Antibody recognition of the EIIB domain of a glucose transporter

A surface that mixes small aliphatic side chains with arginines asks a binder to cover nonpolar groups without stranding charges away from water. The EIIB type-1 domain of the glucose-specific PTS EIICB component from Salmonella typhimurium posed this problem to an antibody Fv. All structures and outcomes described here were computed predictions, and none was measured by experiment.

Target sequence: SEMAPALVAAFGGKENITNLDACITRLRVSVADVAKVDQAGLKKLGAAGVVVAGSGVQAIFGTKSDNLKTEMDEYIRNS

Starting design: VH: QVQLVQSGAEVKKPGASVKVSCKASGYTFTDYFINWMRQAPGQGLEWMGWILPKIDLTTYADKFQGRVTFTLDTSISTAYMELSRLRSDDTAVYYCARDLIPLTFEGFAYWGQGTLVTVSS VL: DVVMTQSPLSLPVTLGQPASISCRSSQSLLEFNGNDYLHWYLQKPGQSPQLLIYLASNRASGVPDRFSGSGSGTDFTLKISRVEAEDVGVYYCMQSEDELATFGQGTKLEIK

Predicted structure:
């Protein structure tokens, strides 16, 4: 979907993402630099909440999280 | 102060349903998972699932899928667990519990007092 | 399904002596973020469970420092450096990987 590029950008770009995973309610993303993460952008993209701890950033997208992870993985691999 | 107060004990016949309430106070109700557990007499804890009010999403443990339903009344900060088609081996104390940290699933810090449900013919 | 195995299931201990409870998971509970999604609870006789340790090694508020958690991946340990009478009850480990939860069988700690 068109969301994958926007999500990757909101996490600070593909070079900022050091790990990308998902669980039932959220994306679980590790980043190199938390300051590059656009938390407001994640909420505009539909995240119900954003949780930051250390280098970990979790964005709550509900049940679509696994599909978003897959699309982001594909986008990152092809860009 | 965070409190979870559950409804009183229930006696039910096999085949009936039970609905246990869990009234929350002392915190922002929508920011935390509410988990449901049960414990049969003399047995261990068993997780039944959770509801996350912020996104109105539920997950049920496989064993209970199809028999349990979690619902909310956010206007009174109350969660409900309904278990249907009761059997004698559903006799247990049922607990609600809240996670430690907002929007995280990292340990259940506050527990209700428990509700005994007895299923007997 | 993740299987959680505790040992021992029964643990008689002399007051003032150390106690150790093992919890093993059928799959790793370590996430890439560095956290092990493993938690410990105590259920004292006649009471609701209470959280002791979260994310393998963090003591919950109000928990005495004689309780400590350790381990990573699939093998975890709860230690009590000096058992007190108030420590009697059943100890449960619980995994919370992928926002699903599984309890261990419980370890009943008794004073002998």
């Amino acid at each position: 979907s068109e969301m994958a590029p926007a999500l990757v950008a909101a996490f600070g770009g593909k070079e900022n993402i050091t790990n990308l995973d998902a669980c039932i309610t959220r994306l679980r993303v590790s980043v190199a630099d938390v300051a590059k993460v656009d938390q407001a952008g994640l909420k505009k993209l539909g995240a119900a909440g954003v949780v930051v701890a250390g280098s970990g950033v979790q964005a709550i997208f509900g049940t679509k999280s696994d599909n978003l992870k897959t699309e982001m993985d594909e986008y990152i691999r092809n860009s | 102060q965070v409190q979870l107060v559950q409804s009183g004990a229930e006696v039910k016949k096999p085949g009936a349903s039970v609905k246990v309430s869990c009234k929350a106070s002392g915190y922002t109700f929508t920011d935390y998972f509410i988990n449901w557990m049960r414990q049969a007499p003399g047995q261990g804890l068993e997780w039944m699932g959770w509801i996350l009010p912020k996104i109105d999403l539920t997950t049920y443990a496989d064993k209970f899928q199809g028999r349990v339903t979690f619902t909310l009344d956010t206007s009174i900060s109350t969660a409900y667990m309904e278990l249907s088609r009761l059997r004698s081996d559903d006799t247990a104390v049922y607990y609600c519990a809240r996670d430690l940290i907002p929007l995280t699933f990292e340990g259940f810090a506050y527990w209700g007092q428990g509700t005994l449900v007895t299923v007997s013919s | 399904d993740v299987v959680m195995t505790q040992s021992p299931l029964s643990l008689p201990v002399t007051l003032g002596q150390p106690a150790s409870i093992s919890c093993r998971s059928s799959q790793s509970l370590l996430e890439f973020n560095g956290n092990d999604y493993l938690h410990w609870y105590l259920q004292k006789p006649g009471q609701s469970p209470q959280l002791l340790i979260y994310l393998a090694s963090n003591r919950a508020s109000g928990v005495p420092d004689r309780f400590s958690g350790s381990g990573s991946g699939t093998d975890f340990t709860l230690k009590i450096s000096r058992v007190e009478a108030e420590d009697v009850g059943v100890y449960y480990c619980m995994q919370s990987e992928d926002e699903l939860a599984t309890f261990g069988q419980g370890t009943k700690l008794e004073i002998k």

HC and LC mark the antibody's heavy and light chains, and residues without a prefix belong to the target. Numbering is sequential along each chain.

At the start, HC F33, HC W50, HC I55, HC T59 and LC L100 surrounded the target loop carrying I24 and T25. LC E99 hydrogen-bonded to that loop and formed a salt bridge with R26, while LC E31 paired with R28. HC L103 and LC F32 rested on the neighbouring strands.

Trial 1 combined HC F33N, HC T59L and LC F32A, and ranked slightly lower than the start. HC N33 gave up the ring's contact with T25, and LC A32 only grazed S30 and S55 where phenylalanine had covered N19 and S30. HC L59 stayed against I24. Losing aromatic surface plausibly carried a cost.

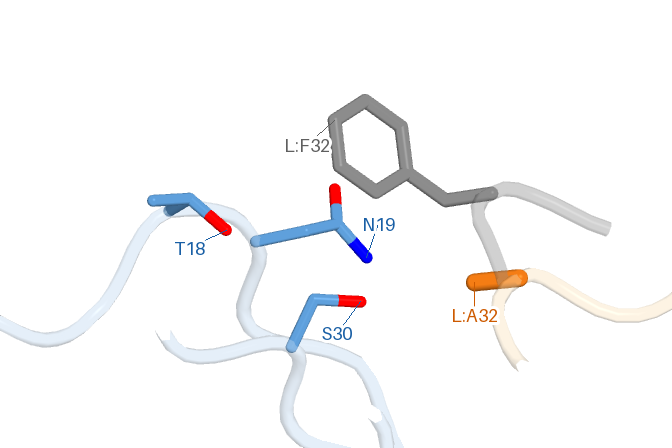
LC F32A is shown by T18, N19 and S30, with the old side chain gray, the new one orange and target residues blue. Only one of the repeated predictions is pictured each time, with dashes for its possible hydrogen bonds; the text goes by what most predictions agree on, which may be fewer bonds.

Trial 2, with HC W50F, HC K54F and LC D98L, gave a predicted loss. HC F50 still met I24 and T25, HC F54 extended a faint A48 contact across A48, G49 and I60, and LC L98 settled against C23. HC I55 left T25, but the contacts offered no clear explanation.

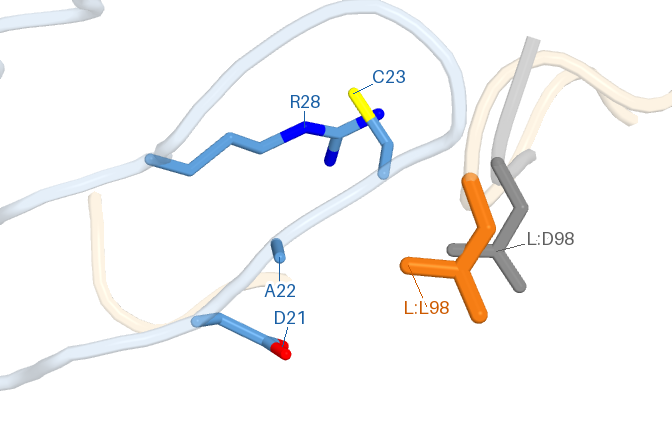
LC D98L is shown with D21, A22, C23 and R28.

In trial 3, HC L57V, LC E31F and LC E99D made a far poorer predicted binder. The old residues had engaged T63, R28 and the stretch from C23 to R26, respectively. The new complex could not be placed reliably, so no single edit could be blamed.

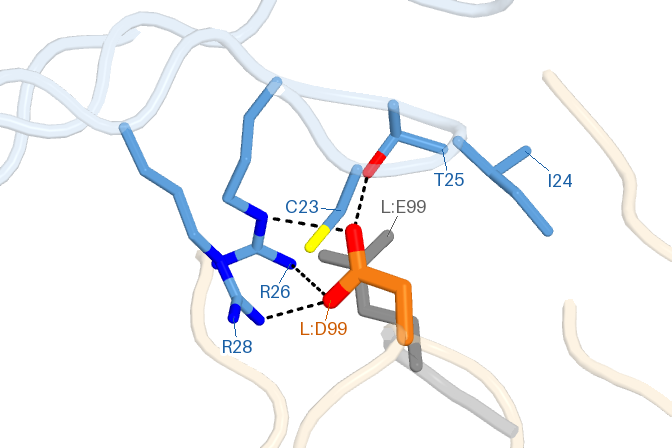
LC E99D appears beside C23, I24, T25, R26 and R28.

Trial 4 introduced HC L103Y, LC E31Q and LC N33T, and ranked lower. HC Y103 kept the backbone hydrogen bond to R26 and added a bond to the backbone of A48, while LC T33 reached A53. Neutral LC Q31 touched R28 without the salt bridge, and HC I55 lost T25 and I60. These losses may have outweighed the additions.

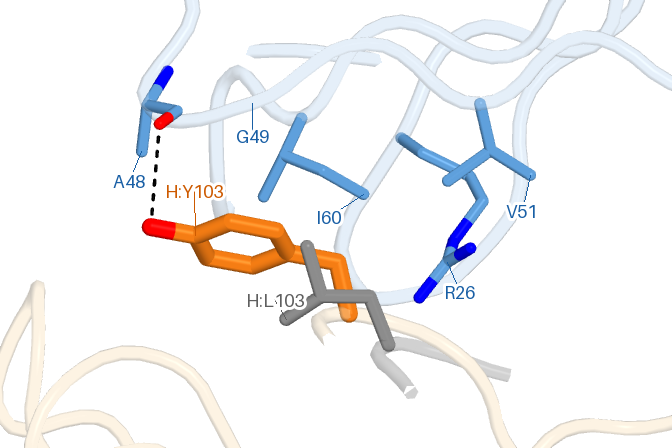
HC L103Y is drawn with R26, A48, G49, V51 and I60.

HC F33D, HC T104M and LC L100V brought a large predicted loss in trial 5. HC F33 and LC L100 had flanked T25 and I24, and HC T104 had brushed R26 and V51. Replacing a ring with a carboxylate can make shedding water costly, but the new arrangement was too uncertain to support a cause.

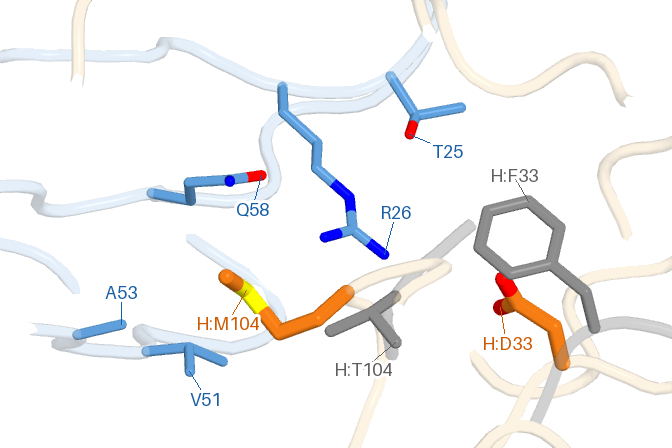
HC T104M and HC F33D appear with T25, R26, V51, A53 and Q58.

Trial 6 made LC E99D alone and ranked far lower. Aspartate, a methylene shorter, kept a hydrogen bond to T25 and paired with both R26 and R28, but lost the backbone bonds to I24 and T25. HC I55 and HC L103 also left I60. In this setting, the added salt bridge apparently could not compensate.

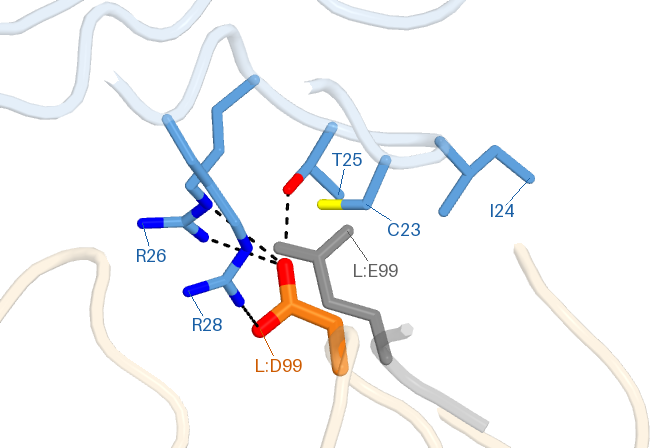
LC E99D is shown with C23, I24, T25, R26 and R28.

Trial 7 applied HC K54I, HC I101G and LC N33D, giving a predicted gain over the start and becoming the current lead. HC I54 lay against A48, which lysine had only skimmed, a reasonable match between nonpolar groups. Neither HC G101 nor LC D33 held a steady contact, but HC L103 gained V51 and LC F32 gained R28. The credit could not be divided among the edits.

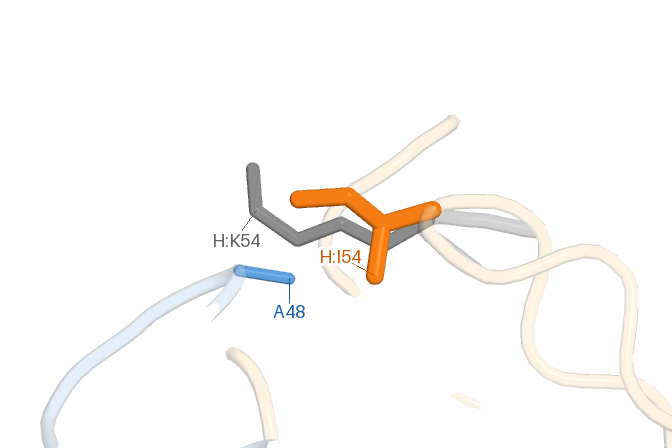
HC K54I is drawn beside A48.

Trial 8 made LC E99D on the current lead, ranked higher and was carried forward. Aspartate again exchanged close packing and backbone bonding at the loop for salt bridges to both arginines. This time the HC contacts with I60 survived, which may help explain why the same edit had the opposite effect.

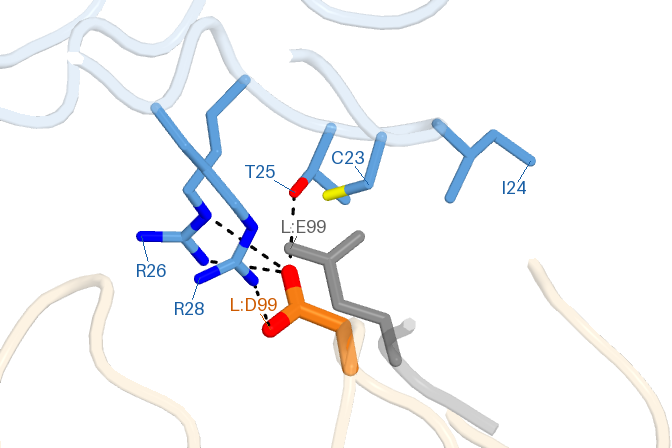
LC E99D appears with C23, I24, T25, R26 and R28.

In trial 9, HC I54G, HC I55V and HC L57V produced a large predicted loss. These CDR-H2 side chains had covered A48, I60 and T63, respectively. Trimming them together may have removed too much nonpolar surface, although no dependable binding geometry emerged to confirm it.

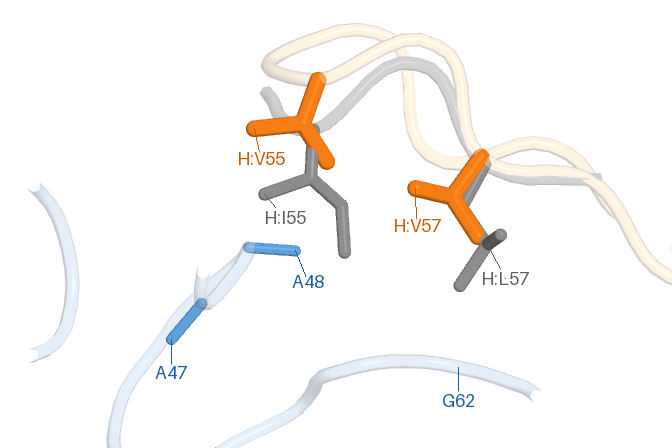
HC I55V and HC L57V are shown with A47, A48 and G62, with the old binder laid onto the new pose.

Trial 10, HC I54M alone, yielded a poorer predicted binder. Flexible methionine met A48 as branched isoleucine had, while HC I55 lost I60 and HC L103 gained V51. These small shifts did not account for the result.

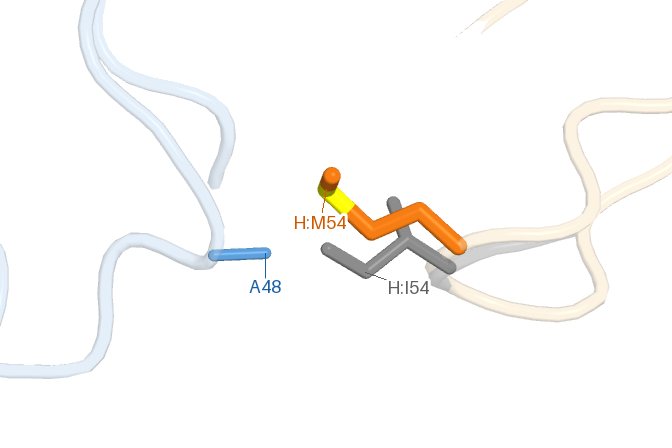
HC I54M is shown next to A48.

LC D98L left the ranking essentially unchanged in trial 11. Leucine turned glancing contacts with C23 and R28 into closer packing, and LC E31 regained its salt bridge to R28. The extra contact brought no evident advantage, and the edit was not kept.

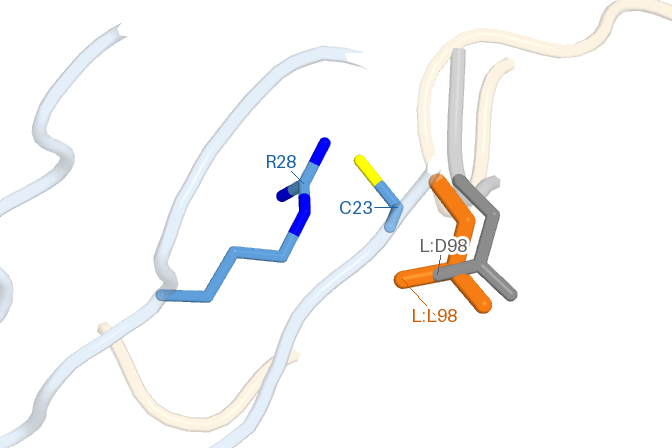
LC D98L is drawn with C23 and R28.

Trial 12 combined HC T104F, LC D33Q and LC D98W, and ranked far lower. HC T104 had rested on V51, LC D33 had skirted A53, G56 and Q58, and LC D98 had lain near C23 and R28. Every replacement was larger, so crowding was possible, but the modelled placement was unreliable.

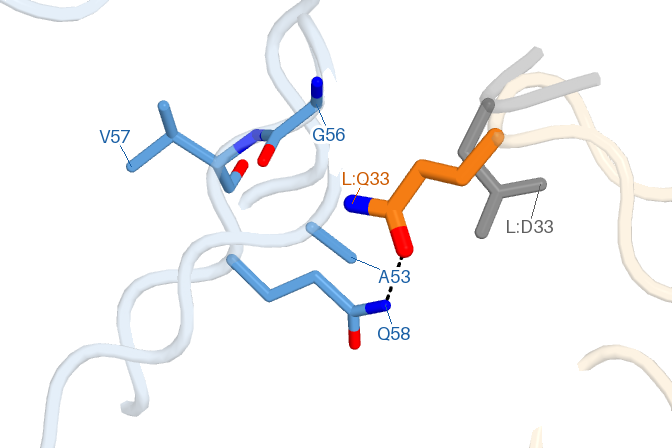
LC D33Q appears with A53, G56, V57 and Q58.

With HC I54K, trial 13 ranked about level with the current lead, which was retained. Lysine also lay against A48, presumably through its methylenes, suggesting that isoleucine was not essential here. HC I55 lost I60 just as in trial 10, so that loss alone could not explain methionine's result.

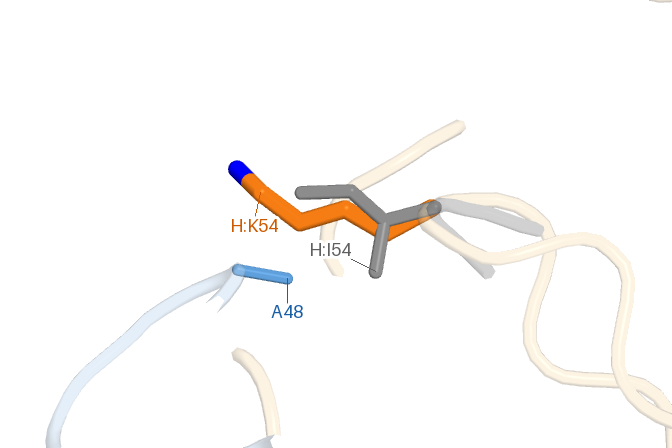
HC I54K is shown beside A48.

Trial 14 made HC I55V, HC L57V and LC D98P, with no appreciable predicted change, and was not carried forward. HC V55 met G62 instead of I60, HC V57 added I24 and T25 to its T63 contact, and LC P98 only grazed R28. HC F33 lost T25, and LC D99 lost its bonds to T25 and R26. New packing may have offset these losses.

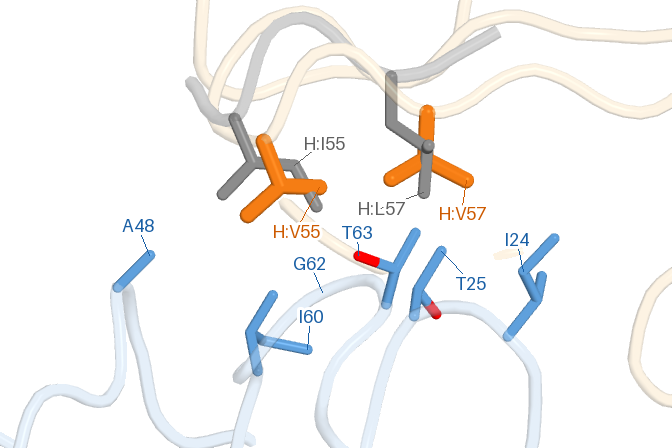
HC L57V and HC I55V are drawn with I24, T25, A48, I60, G62 and T63.

HC T58R, HC E106L and HC F108L ranked lower in trial 15. None of these positions touched the target steadily before or after, and LC E31 and LC D98 even gained salt bridges to R28. The contacts left the loss unexplained, though an effect on the antibody's own loops was possible.

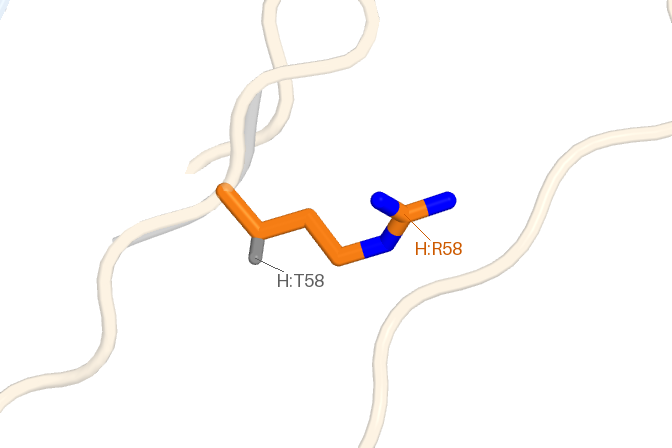
HC T58R is shown with no target residue close enough to be drawn.

Trial 16 brought HC A109G, LC E31L and LC D99E, making a better predicted binder that became the current lead. The restored glutamate gave up R28, kept R26 and again reached the backbone of I24 and T25. LC L100 regained I24 and HC I55 regained T25. LC L31 brushed R28 where glutamate had lacked steady contact, and HC G109 stayed off the target. Closer enclosure of the loop was a plausible cause, though no edit was isolated.

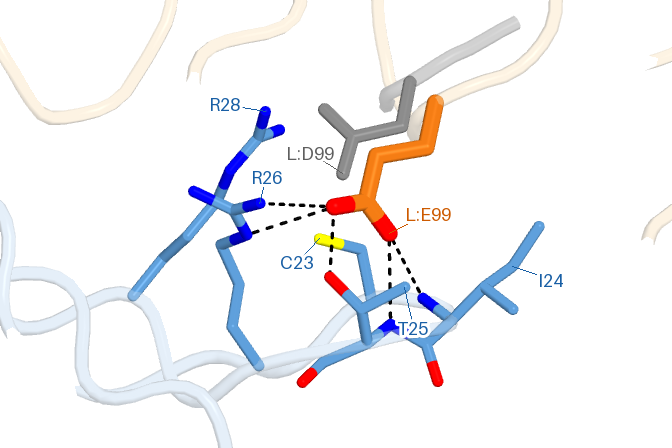
LC D99E appears with C23, I24, T25, R26 and R28.

In trial 17, HC I55H, HC T104I and LC F32Y gave a large predicted loss. HC I55 had spanned T25 and I60, HC T104 had grazed V51, and LC F32 had nestled among R28, V29, G56 and Q58. An imidazole or an added hydroxyl might have fitted such packed sites poorly, but the new pose was too doubtful to tell.

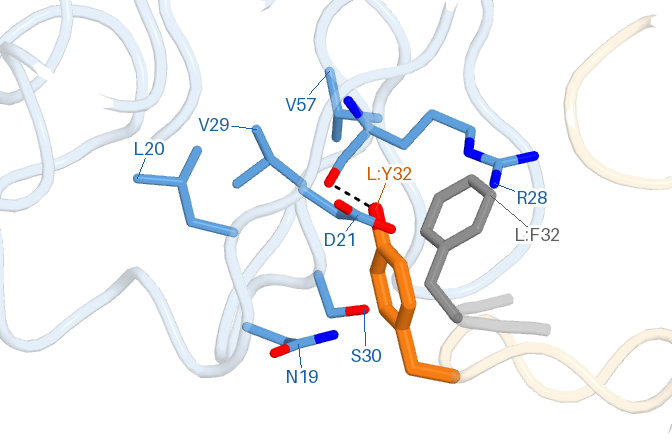
LC F32Y is drawn with N19, L20, D21, R28, V29, S30 and V57.

Trial 18 introduced HC L52Q, LC Y37A and LC E99S, and ranked far lower. HC L52 and LC Y37 had touched the target only lightly, whereas LC E99 had held both the loop and R26. Serine lacks the charge shared by glutamate and aspartate, a possible cause that could not be checked without a trustworthy complex.

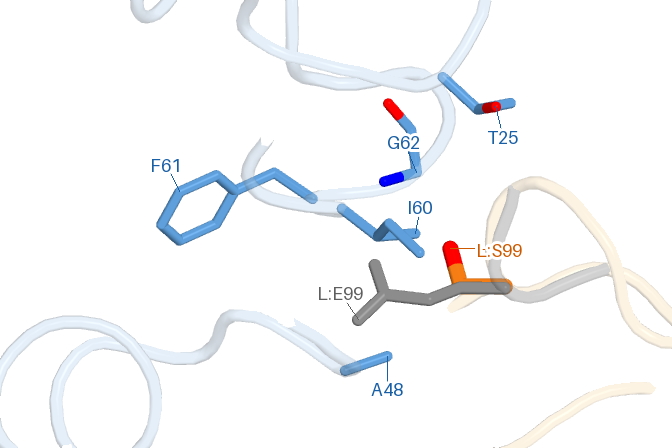
LC E99S is shown with T25, A48, I60, F61 and G62, with the old binder laid onto the new pose.

HC L52T, HC T59N and LC D98E made a poorer predicted binder in trial 19. HC T52 lost a faint contact with T25, and HC N59 remained at the fringe of I24. The longer LC E98 brought its carboxylate near D21, and repulsion may have outweighed new HC contacts with I60 and V51.

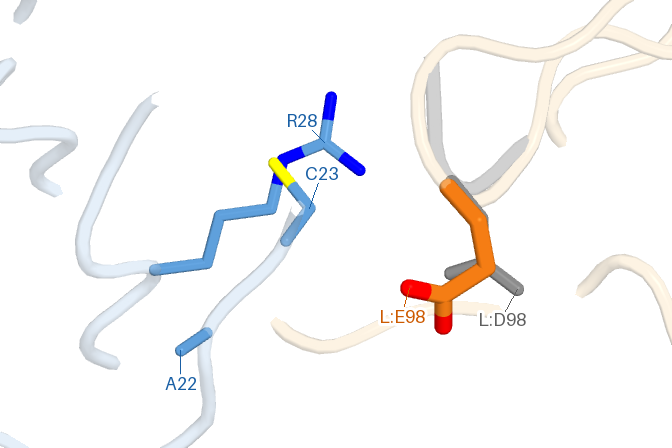
LC D98E appears with A22, C23 and R28.

The best design overall came from trial 16. It ranked far higher than the start and had a confidently predicted interface. It carried HC K54I, HC I101G, HC A109G, LC E31L and LC N33D, with LC position 99 back at its original glutamate.

Final design: VH: QVQLVQSGAEVKKPGASVKVSCKASGYTFTDYFINWMRQAPGQGLEWMGWILPIIDLTTYADKFQGRVTFTLDTSISTAYMELSRLRSDDTAVYYCARDLGPLTFEGFGYWGQGTLVTVSS VL: DVVMTQSPLSLPVTLGQPASISCRSSQSLLLFDGNDYLHWYLQKPGQSPQLLIYLASNRASGVPDRFSGSGSGTDFTLKISRVEAEDVGVYYCMQSEDELATFGQGTKLEIK

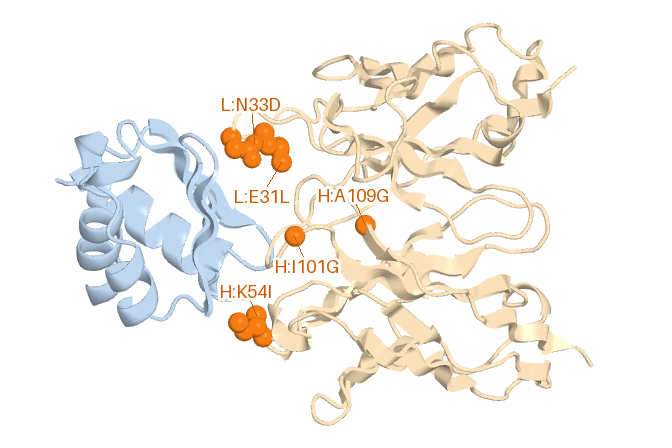
The final complex is shown with the target pale blue, the binder pale orange and side chains that differ from the start as orange spheres.

The predictions favored a carboxylate at LC position 99, facing T25 and R26. Glutamate reached the loop backbone in the best design, although the preference between it and aspartate depended on the surrounding sequence. Around it they favored aromatic HC F33 and HC W50 and aliphatic HC I55 and LC L100 enclosing I24 and T25, with HC L57 against T63. On the strands, HC L103 and LC F32 combined nonpolar packing with backbone hydrogen bonds to R26 and S30, respectively. All these residues were present at the start, so the retained edits probably helped indirectly.

Leucine at LC position 98 and lysine at HC position 54 were tolerated, and extra contacts or salt bridges did not reliably improve predicted binding. The predictions disfavored methionine at HC position 54, as well as combinations that removed the carboxylate at LC position 99, shortened HC positions 54, 55 and 57 together, enlarged HC T104 or brought another acid close to D21.